Side-chain swaps in an antibody Fv against a Pseudofrankia CoA-binding protein

The surface covered by this binder, an antibody Fv, was a patchwork of loops, helices and short pieces of strand on a CoA-binding protein from Pseudofrankia. The light chain lay over a charged stretch with an aromatic ring in it, while the heavy chain faced a region rich in alanine and glycine.

Target sequence, possibly a single domain of the protein: MTGARMVVAIGVRYGDDETVRSLLVDTETWAVVGLSDNRARTAYQIAHYLREHGKRVIPVHPSKAEFEGEPGYARVTDIPFKVDVVDVFVRSELAGPVVDDAIAAGAGALWLQLGVRDEAAAARAEKAGLRVVMDTCPKIEAHLANW

Starting Fv: VH: EVQLVESGGGLIQPGGSLRLSCVVSGFTIGNQRMSWIRQAPGKGLEWVSVIKGNGKTFYADSVKGRFTISRDSSQNTLYLQMNSLRAEDTAVYYCAREVGSYMAWGQGTLVTVSS VL: DIQMTQSPSPLSASVGDRVTITCQASQDIYRYLNWYQQKPGKAPKLLIHDAKKLEAGVPSRFSGSGSGTDFTFTISSLQPEDIATYYCQQDYTIPLTFGGGTKVEIK

Predicted complex (target, then binder):
Amino acid sequence: MTGARMVVAIGVRYGDDETVRSLLVDTETWAVVGLSDNRARTAYQIAHYLREHGKRVIPVHPSKAEFEGEPGYARVTDIPFKVDVVDVFVRSELAGPVVDDAIAAGAGALWLQLGVRDEAAAARAEKAGLRVVMDTCPKIEAHLANW
Amino acid sequence: EVQLVESGGGLIQPGGSLRLSCVVSGFTIGNQRMSWIRQAPGKGLEWVSVIKGNGKTFYADSVKGRFTISRDSSQNTLYLQMNSLRAEDTAVYYCAREVGSYMAWGQGTLVTVSS
Amino acid sequence: DIQMTQSPSPLSASVGDRVTITCQASQDIYRYLNWYQQKPGKAPKLLIHDAKKLEAGVPSRFSGSGSGTDFTFTISSLQPEDIATYYCQQDYTIPLTFGGGTKVEIK
Repeated sequence: MTGARMVVAIGVRYGDDETVRSLLVDTETWAVVGLSDNRARTAYQIAHYLREHGKRVIPVHPSKAEFEGEPGYARVTDIPFKVDVVDVFVRSELAGPVVDDAIAAGAGALWLQLGVRDEAAAARAEKAGLRVVMDTCPKIEAHLANW
Repeated sequence: EVQLVESGGGLIQPGGSLRLSCVVSGFTIGNQRMSWIRQAPGKGLEWVSVIKGNGKTFYADSVKGRFTISRDSSQNTLYLQMNSLRAEDTAVYYCAREVGSYMAWGQGTLVTVSS
Repeated sequence: DIQMTQSPSPLSASVGDRVTITCQASQDIYRYLNWYQQKPGKAPKLLIHDAKKLEAGVPSRFSGSGSGTDFTFTISSLQPEDIATYYCQQDYTIPLTFGGGTKVEIK
């Protein structure tokens, strides 16, 4: 199944191609929330994919597991340096507090992964000045960055 | 539109105290990363303090123990309490909002510490 | 703390000249460097973020480059309205730190 593109839901204002492209191309540091050392999880596979395409991936998970030489953090607000994108792999019902952490940390953007939706949290992030992508996968959209 | 308006500057003698205020509009201050930056007359920019959205605070060594950053979410206002003022604290004080790669700045308020 | 060393300071140039200002960080700050313009009596104005990204409304004669520790700010053709002091600033870690500034004057 090559060339298939996921249909973006009507009314999703947080996933236009230019915003997606800009986050894939013009950012460096991604905090991946939900990234443990469980290699079977999608979070791990996407984190590795981002790393292969030049992103600095910071693992965020209660376990504080390391990822490819980067120390783990329990919360986004614990990261002591600049974060461009907070990439959220937790279930939609758990996304709200993670989004609020991203805002509190002063991150530049919020990326809610495929299957993660929280319209109210996305609206709070947008109002706080973050660029927002929701219900989207970097690997599926990689063609926008020519990856 | 984001706006930041500082006030509370003035002339004070060494050893005195002042509280600066920064009233913001266009966003809710309660979860925002906010900073104070100062500039002595004819000199460069110096970071003074930051309050993170989670309430943690940080200070430049030159002001630590004398200055306190705080906020009041109900009034959408950032504060800088300045105690034990010294001549070298004379500066224009700016408040700023930090989001991603940018800072939005106020117009500043002048603090003069002189005998 | 990350020290930011900015040069030259000051700088005199003629209208139409290419102006170059450099900024060196004491450690790797990746691309997390901003350039500000400040005119007398005014708050600093952000011109460039992330080393090379122009802010909206900023004239194309302004540009930035670099990563890691060495960064450059360029005005391709100096205009009279570009008389100001220019600052680099890292926003990689707290405390945020600024270069010492470069006052650009017309000869």

All structures and effects described here came from computation, and none from experiment. Numbering runs sequentially along each chain, with no antibody scheme applied. Binder residues are marked heavy or light, and unmarked residues belong to the target. The starting Fv served as the first running best.

Trial 1. The binder with light Y92D was predicted to be a far weaker hit than the running best. In CDR-L3, the tyrosine had hydrogen-bonded to R56, rested against F81 and paired its backbone with that of K82. With aspartate, the Fv could not be placed reliably. An acid might seem a natural partner for R56, but this one was probably too short and polar to replace the ring.

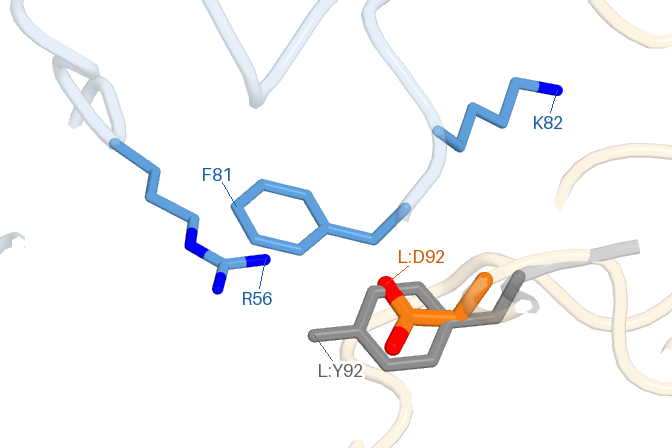
Light Y92D beside R56, F81 and K82, with the old side chain in gray, the new one in orange and target residues in blue. Each close-up shows one of several predicted models, with close polar atoms joined by dashes; a bond that most other predictions lack is treated as absent in the text.

Trial 2. The predicted outcome of heavy G53R was a large loss of binding to the target. This CDR-H2 glycine had made a backbone-to-backbone hydrogen bond with A104, and the arginine variant found no dependable binding position. Such a close approach of main chains likely left no room for a long side chain.

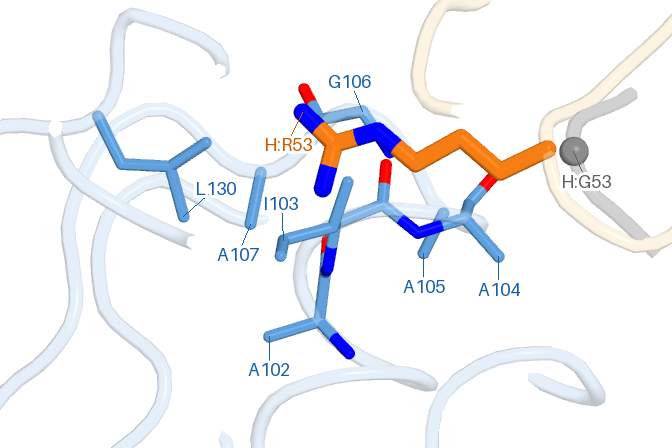
Heavy G53R laid onto the earlier design's pose, near I103, A104, A105 and G106.

Trial 3. With heavy G53P/light Y32D, the binder appeared in the model to bind much less tightly, and its placement became uncertain. Proline restricts the backbone and has no amide hydrogen, so it could have upset the bond to A104. In CDR-L1, light Y32 had hydrogen-bonded to T29 and D84 while lying against K82 and D84; aspartate removed that ring and risked repelling D84. Either swap could have been responsible.

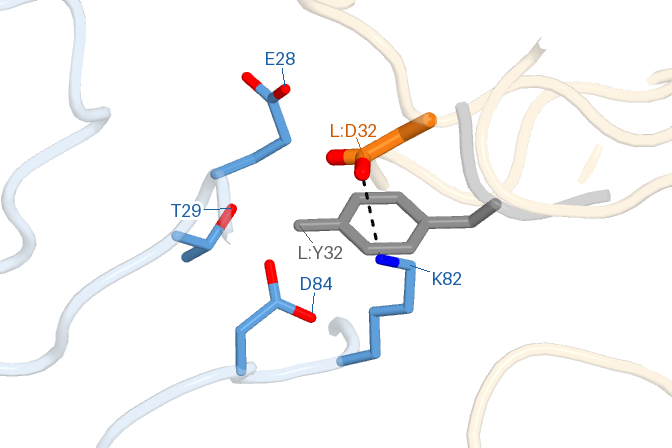
Light Y32D with E28, T29, K82 and D84.

Trial 4. Heavy K52Y, within CDR-H2, was predicted to favor binding. The lysine had only grazed T77, I79 and A104, whereas the tyrosine settled against A104 and A105. Around it, heavy R33 gained contact with G106, heavy N54 a hydrogen bond to T77, and heavy K56 a salt bridge with D78. Alanines offer a low, nonpolar surface, which a flat ring probably covered better than a flexible, charged chain. This variant became the running best.

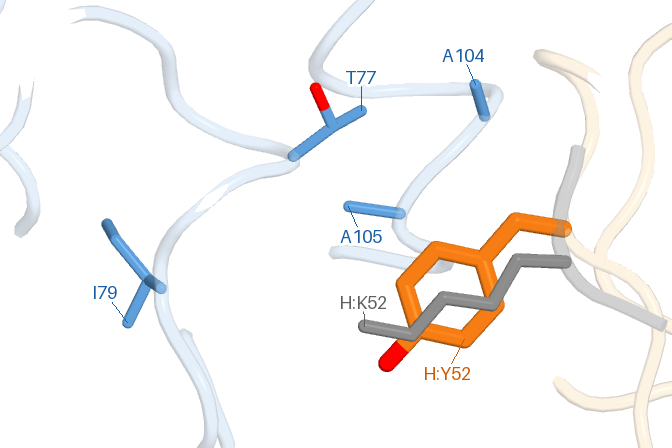
Heavy K52Y with T77, I79, A104 and A105.

Trial 5. The modelled interface after light Y92D, now made in the new running best, was plausibly far less stable. Once more, giving up the tyrosine that touched R56, F81 and K82 left no trustworthy arrangement of the complex. The gain on the heavy side evidently could not compensate.

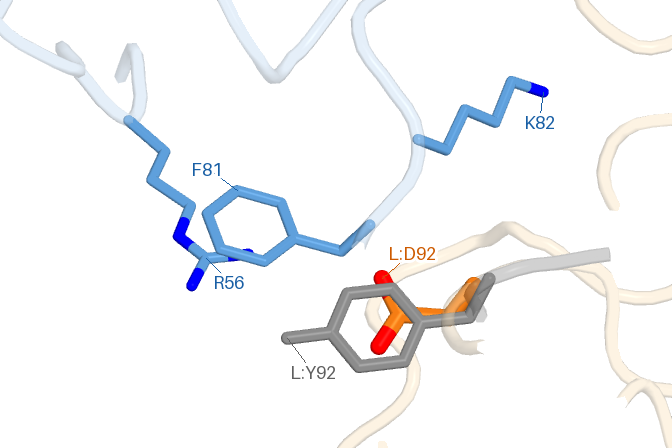
Light Y92D with R56, F81 and K82.

Trial 6. The binder with light D50E was a weaker predicted hit than the running best. The CDR-L2 aspartate had sat close to the like-charged D84, and so did the glutamate. Light D91 gained packing against K82, but light R31 lost a hydrogen bond to the T27 backbone. Lengthening the acid left the repulsion unresolved and may have disturbed its neighbors.

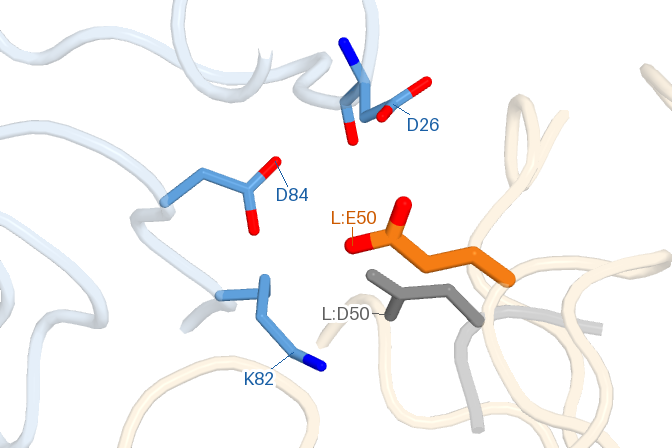
Light D50E with D26, K82 and D84.

Trial 7. The computed outcome of light D91V/light T93V was a gain in binding. Both swaps lay in CDR-L3. Light V91 gave up the salt bridge with K82 and scarcely reached it, while light V93 kept the threonine's contact with F81 but lacked its hydrogen bond to the P80 backbone. Heavy S101 also lost its bond to K82, and light R31 its bond to T27. These losses did not explain the gain, although valine may have been a better nonpolar neighbor for F81. Both swaps were carried forward.

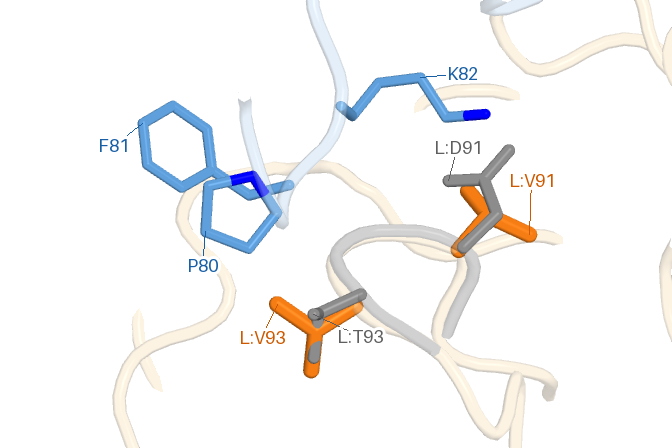
Light D91V and light T93V with P80, F81 and K82.

Trial 8. With light Y92I, the binder was predicted to hold the target far less tightly. Isoleucine preserved the backbone pairing with K82 but lost both the R56 hydrogen bond and the F81 contact, and light Y32 no longer leaned on K82. Together with the aspartate results, this suggested that the position needed tyrosine's reach and shape, and that hydrophobicity alone was insufficient.

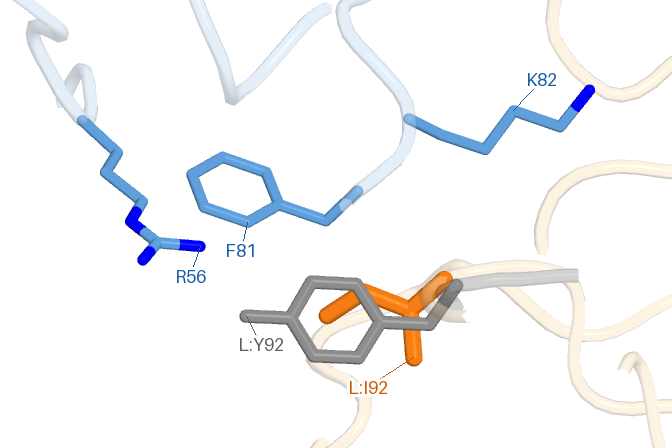
Light Y92I with R56, F81 and K82.

Trial 9. Heavy R33Y/heavy G100Q strongly disfavored predicted binding, leaving no well-defined complex. Despite lying near the like-charged K82, heavy R33 in CDR-H1 had hydrogen-bonded to the A105 backbone and pressed against A105 and G106. Heavy G100 in CDR-H3 had used its backbone to bond with K82 and G106. Losing the arginine's bond or crowding the glycine's site could each have done the damage.

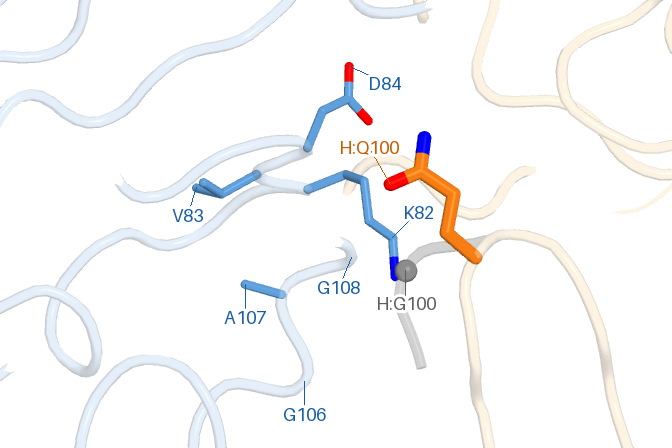
Heavy G100Q laid onto the earlier design's pose, near K82, D84, G106 and A107.

Trial 10. After light Y32P/light Y92F, the computed interface was plausibly much less stable. Proline made no lasting contact where light Y32 had engaged T29, K82 and D84. Phenylalanine retained the F81 contact and K82 backbone pairing but, lacking a hydroxyl, lost the bond to R56. A new salt bridge from heavy E98 to K82 and a backbone hydrogen bond from light R31 to E28 did not make up the difference. The cost could not be divided between the swaps.

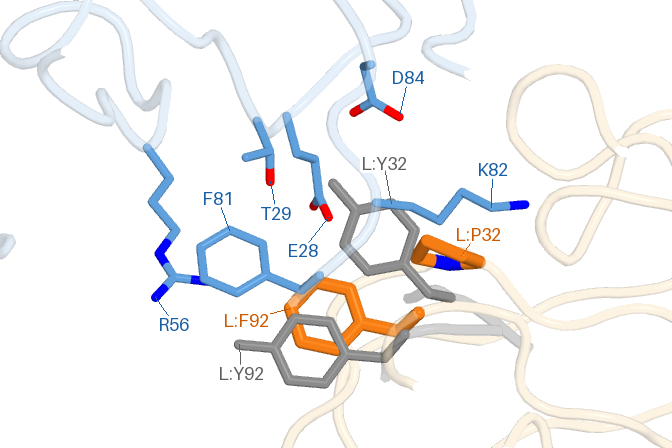
Light Y32P and light Y92F with E28, T29, R56, F81, K82 and D84.

Trial 11. The binder with heavy R97D/light Y32R was a far weaker hit in the prediction, with no reliable docking. Heavy R97 in CDR-H3 had hydrogen-bonded to the A128 backbone, a role a short acid was ill suited to take over. Arginine at light 32 might have paired with D84, but it also brought positive charge toward K82 and removed the ring. Neither effect was tested alone.

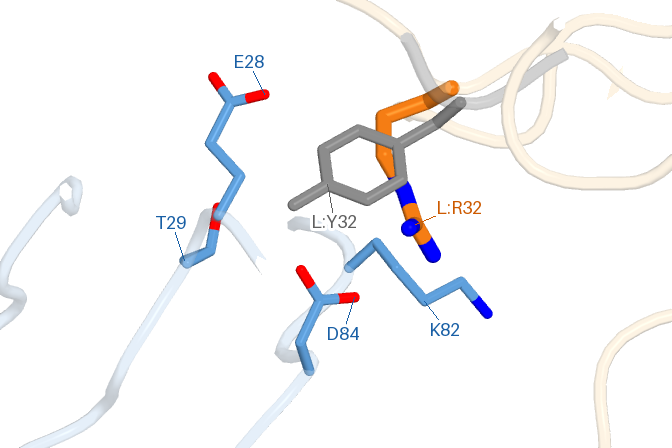
Light Y32R laid onto the earlier design's pose, with E28, T29, K82 and D84.

Trial 12. The expected outcome of heavy Y52T/light R31N was a loss of binding. Threonine only brushed A104 where the ring had covered A104 and A105. Heavy R33 lost contact with G106, and heavy K56 a hydrogen bond to the T77 backbone. In CDR-L1, asparagine gave up the arginine's bond to the D26 backbone and hardly reached E28. Both shorter side chains seemed to fall short of the target, so either could have contributed.

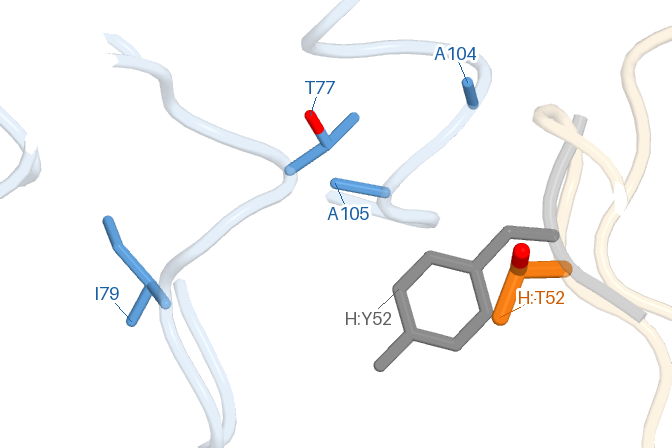
Heavy Y52T with T77, I79, A104 and A105.

Trial 13. With heavy G100N/light Y92L, the modelled binder appeared to bind far less tightly and had no settled position. Asparagine added bulk where the glycine backbone had met K82 and G106, while leucine lacked the ring and hydroxyl that had served F81 and R56. Since other swaps at light 92 had been costly alone, this trial said little about heavy 100 itself.

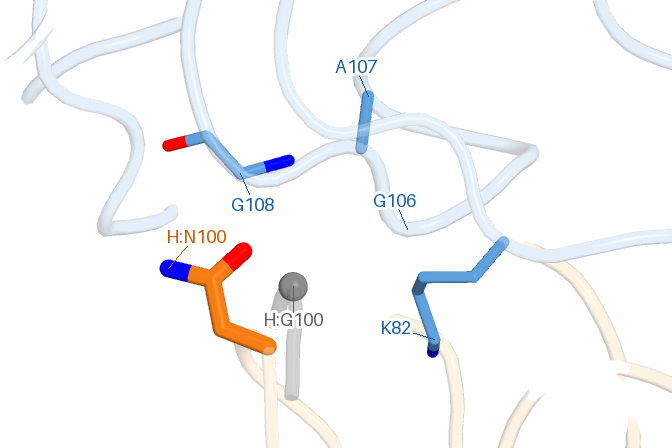
Heavy G100N laid onto the earlier design's pose, with K82, G106, A107 and G108.

Trial 14. Light Y30M/light Y92F was computed to disfavor binding heavily, and the complex could not be modelled with confidence. Light Y30 in CDR-L1 had lain against E28 and R56, and light Y92 had hydrogen-bonded to R56. Altering both may have stripped R56 of support, though the pairing left the worth of the light 92 hydroxyl unsettled.

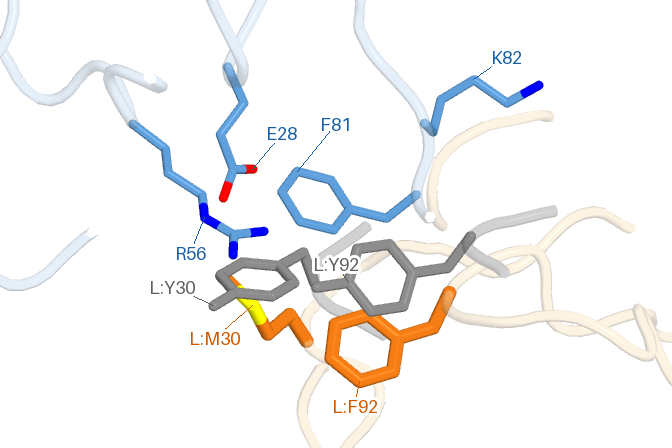
Light Y30M and light Y92F with E28, R56, F81 and K82.

Trial 15. The predicted interface after heavy Y52F/light K53I was plausibly more stable. Phenylalanine stayed against A105, though no longer against A104. In CDR-L2, isoleucine gave up the lysine's salt bridge and hydrogen bond with D26, keeping only a glancing contact. The contacts offered no clear reason for the gain, but exposed salt bridges often contribute little because both partners must shed water. The pair entered the running best.

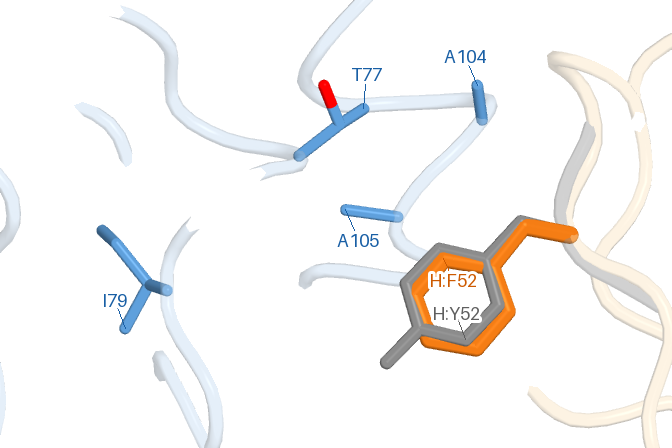
Heavy Y52F with T77, I79, A104 and A105.

Trial 16. The binder with heavy N31I/light V91D was predicted to be a stronger hit than the running best. In CDR-H1, isoleucine lay against I103 as the asparagine had, probably making a better nonpolar match. The returning light D91 packed against K82 and restored the salt bridge, while heavy G100 lost its bond to K82 and light Y30 its contact with R56. Both swaps were kept, with the credit undivided. Since light 91 had now changed in both directions within improved pairs, its own preference remained open.

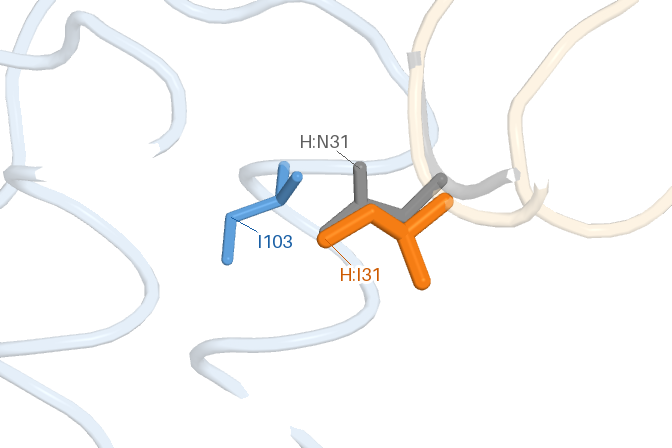
Heavy N31I with I103.

This last variant was the overall best, carrying heavy N31I/heavy K52F/light K53I/light T93V relative to the start. Its interface was modelled with confidence, and its predicted binding was far better than that of the starting Fv.

Final Fv: VH: EVQLVESGGGLIQPGGSLRLSCVVSGFTIGIQRMSWIRQAPGKGLEWVSVIFGNGKTFYADSVKGRFTISRDSSQNTLYLQMNSLRAEDTAVYYCAREVGSYMAWGQGTLVTVSS VL: DIQMTQSPSPLSASVGDRVTITCQASQDIYRYLNWYQQKPGKAPKLLIHDAKILEAGVPSRFSGSGSGTDFTFTISSLQPEDIATYYCQQDYVIPLTFGGGTKVEIK

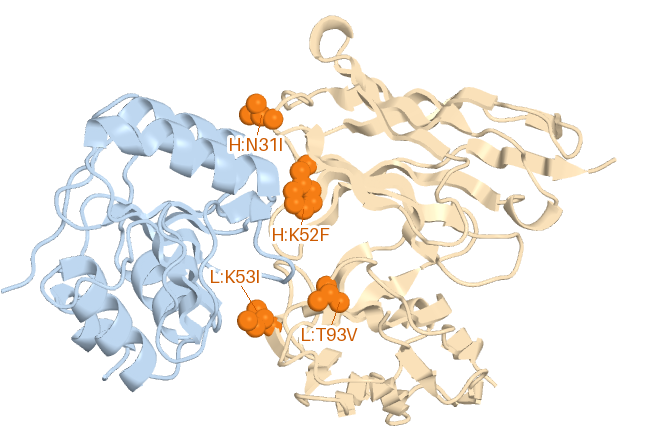
The whole final complex, with the target in pale blue, the binder in pale orange and side chains that differ from the start as orange spheres.

On the charged side of this target, the predictions favored tyrosine at light 92, spanning R56, F81 and K82, and supported keeping tyrosine at light 32 against T29, K82 and D84, although that position was only changed in pairs. On the other side, they favored an aromatic ring at heavy 52 over A105 and glycine at heavy 53 for the close backbone approach to A104. Evidence from paired swaps also pointed to keeping heavy G100 and heavy R33 beside G106, and light Y30 and light R31 near E28.

Nonpolar side chains at heavy 31, light 93 and light 53, facing I103, F81 and D26 respectively, came with predicted gains, though none was isolated. The changes to avoid were short or aliphatic replacements for light Y92, bulk at the contacting glycines, and a longer acid beside D84. Overall, the predictions favored well-placed rings and close backbone fit more consistently than salt bridges.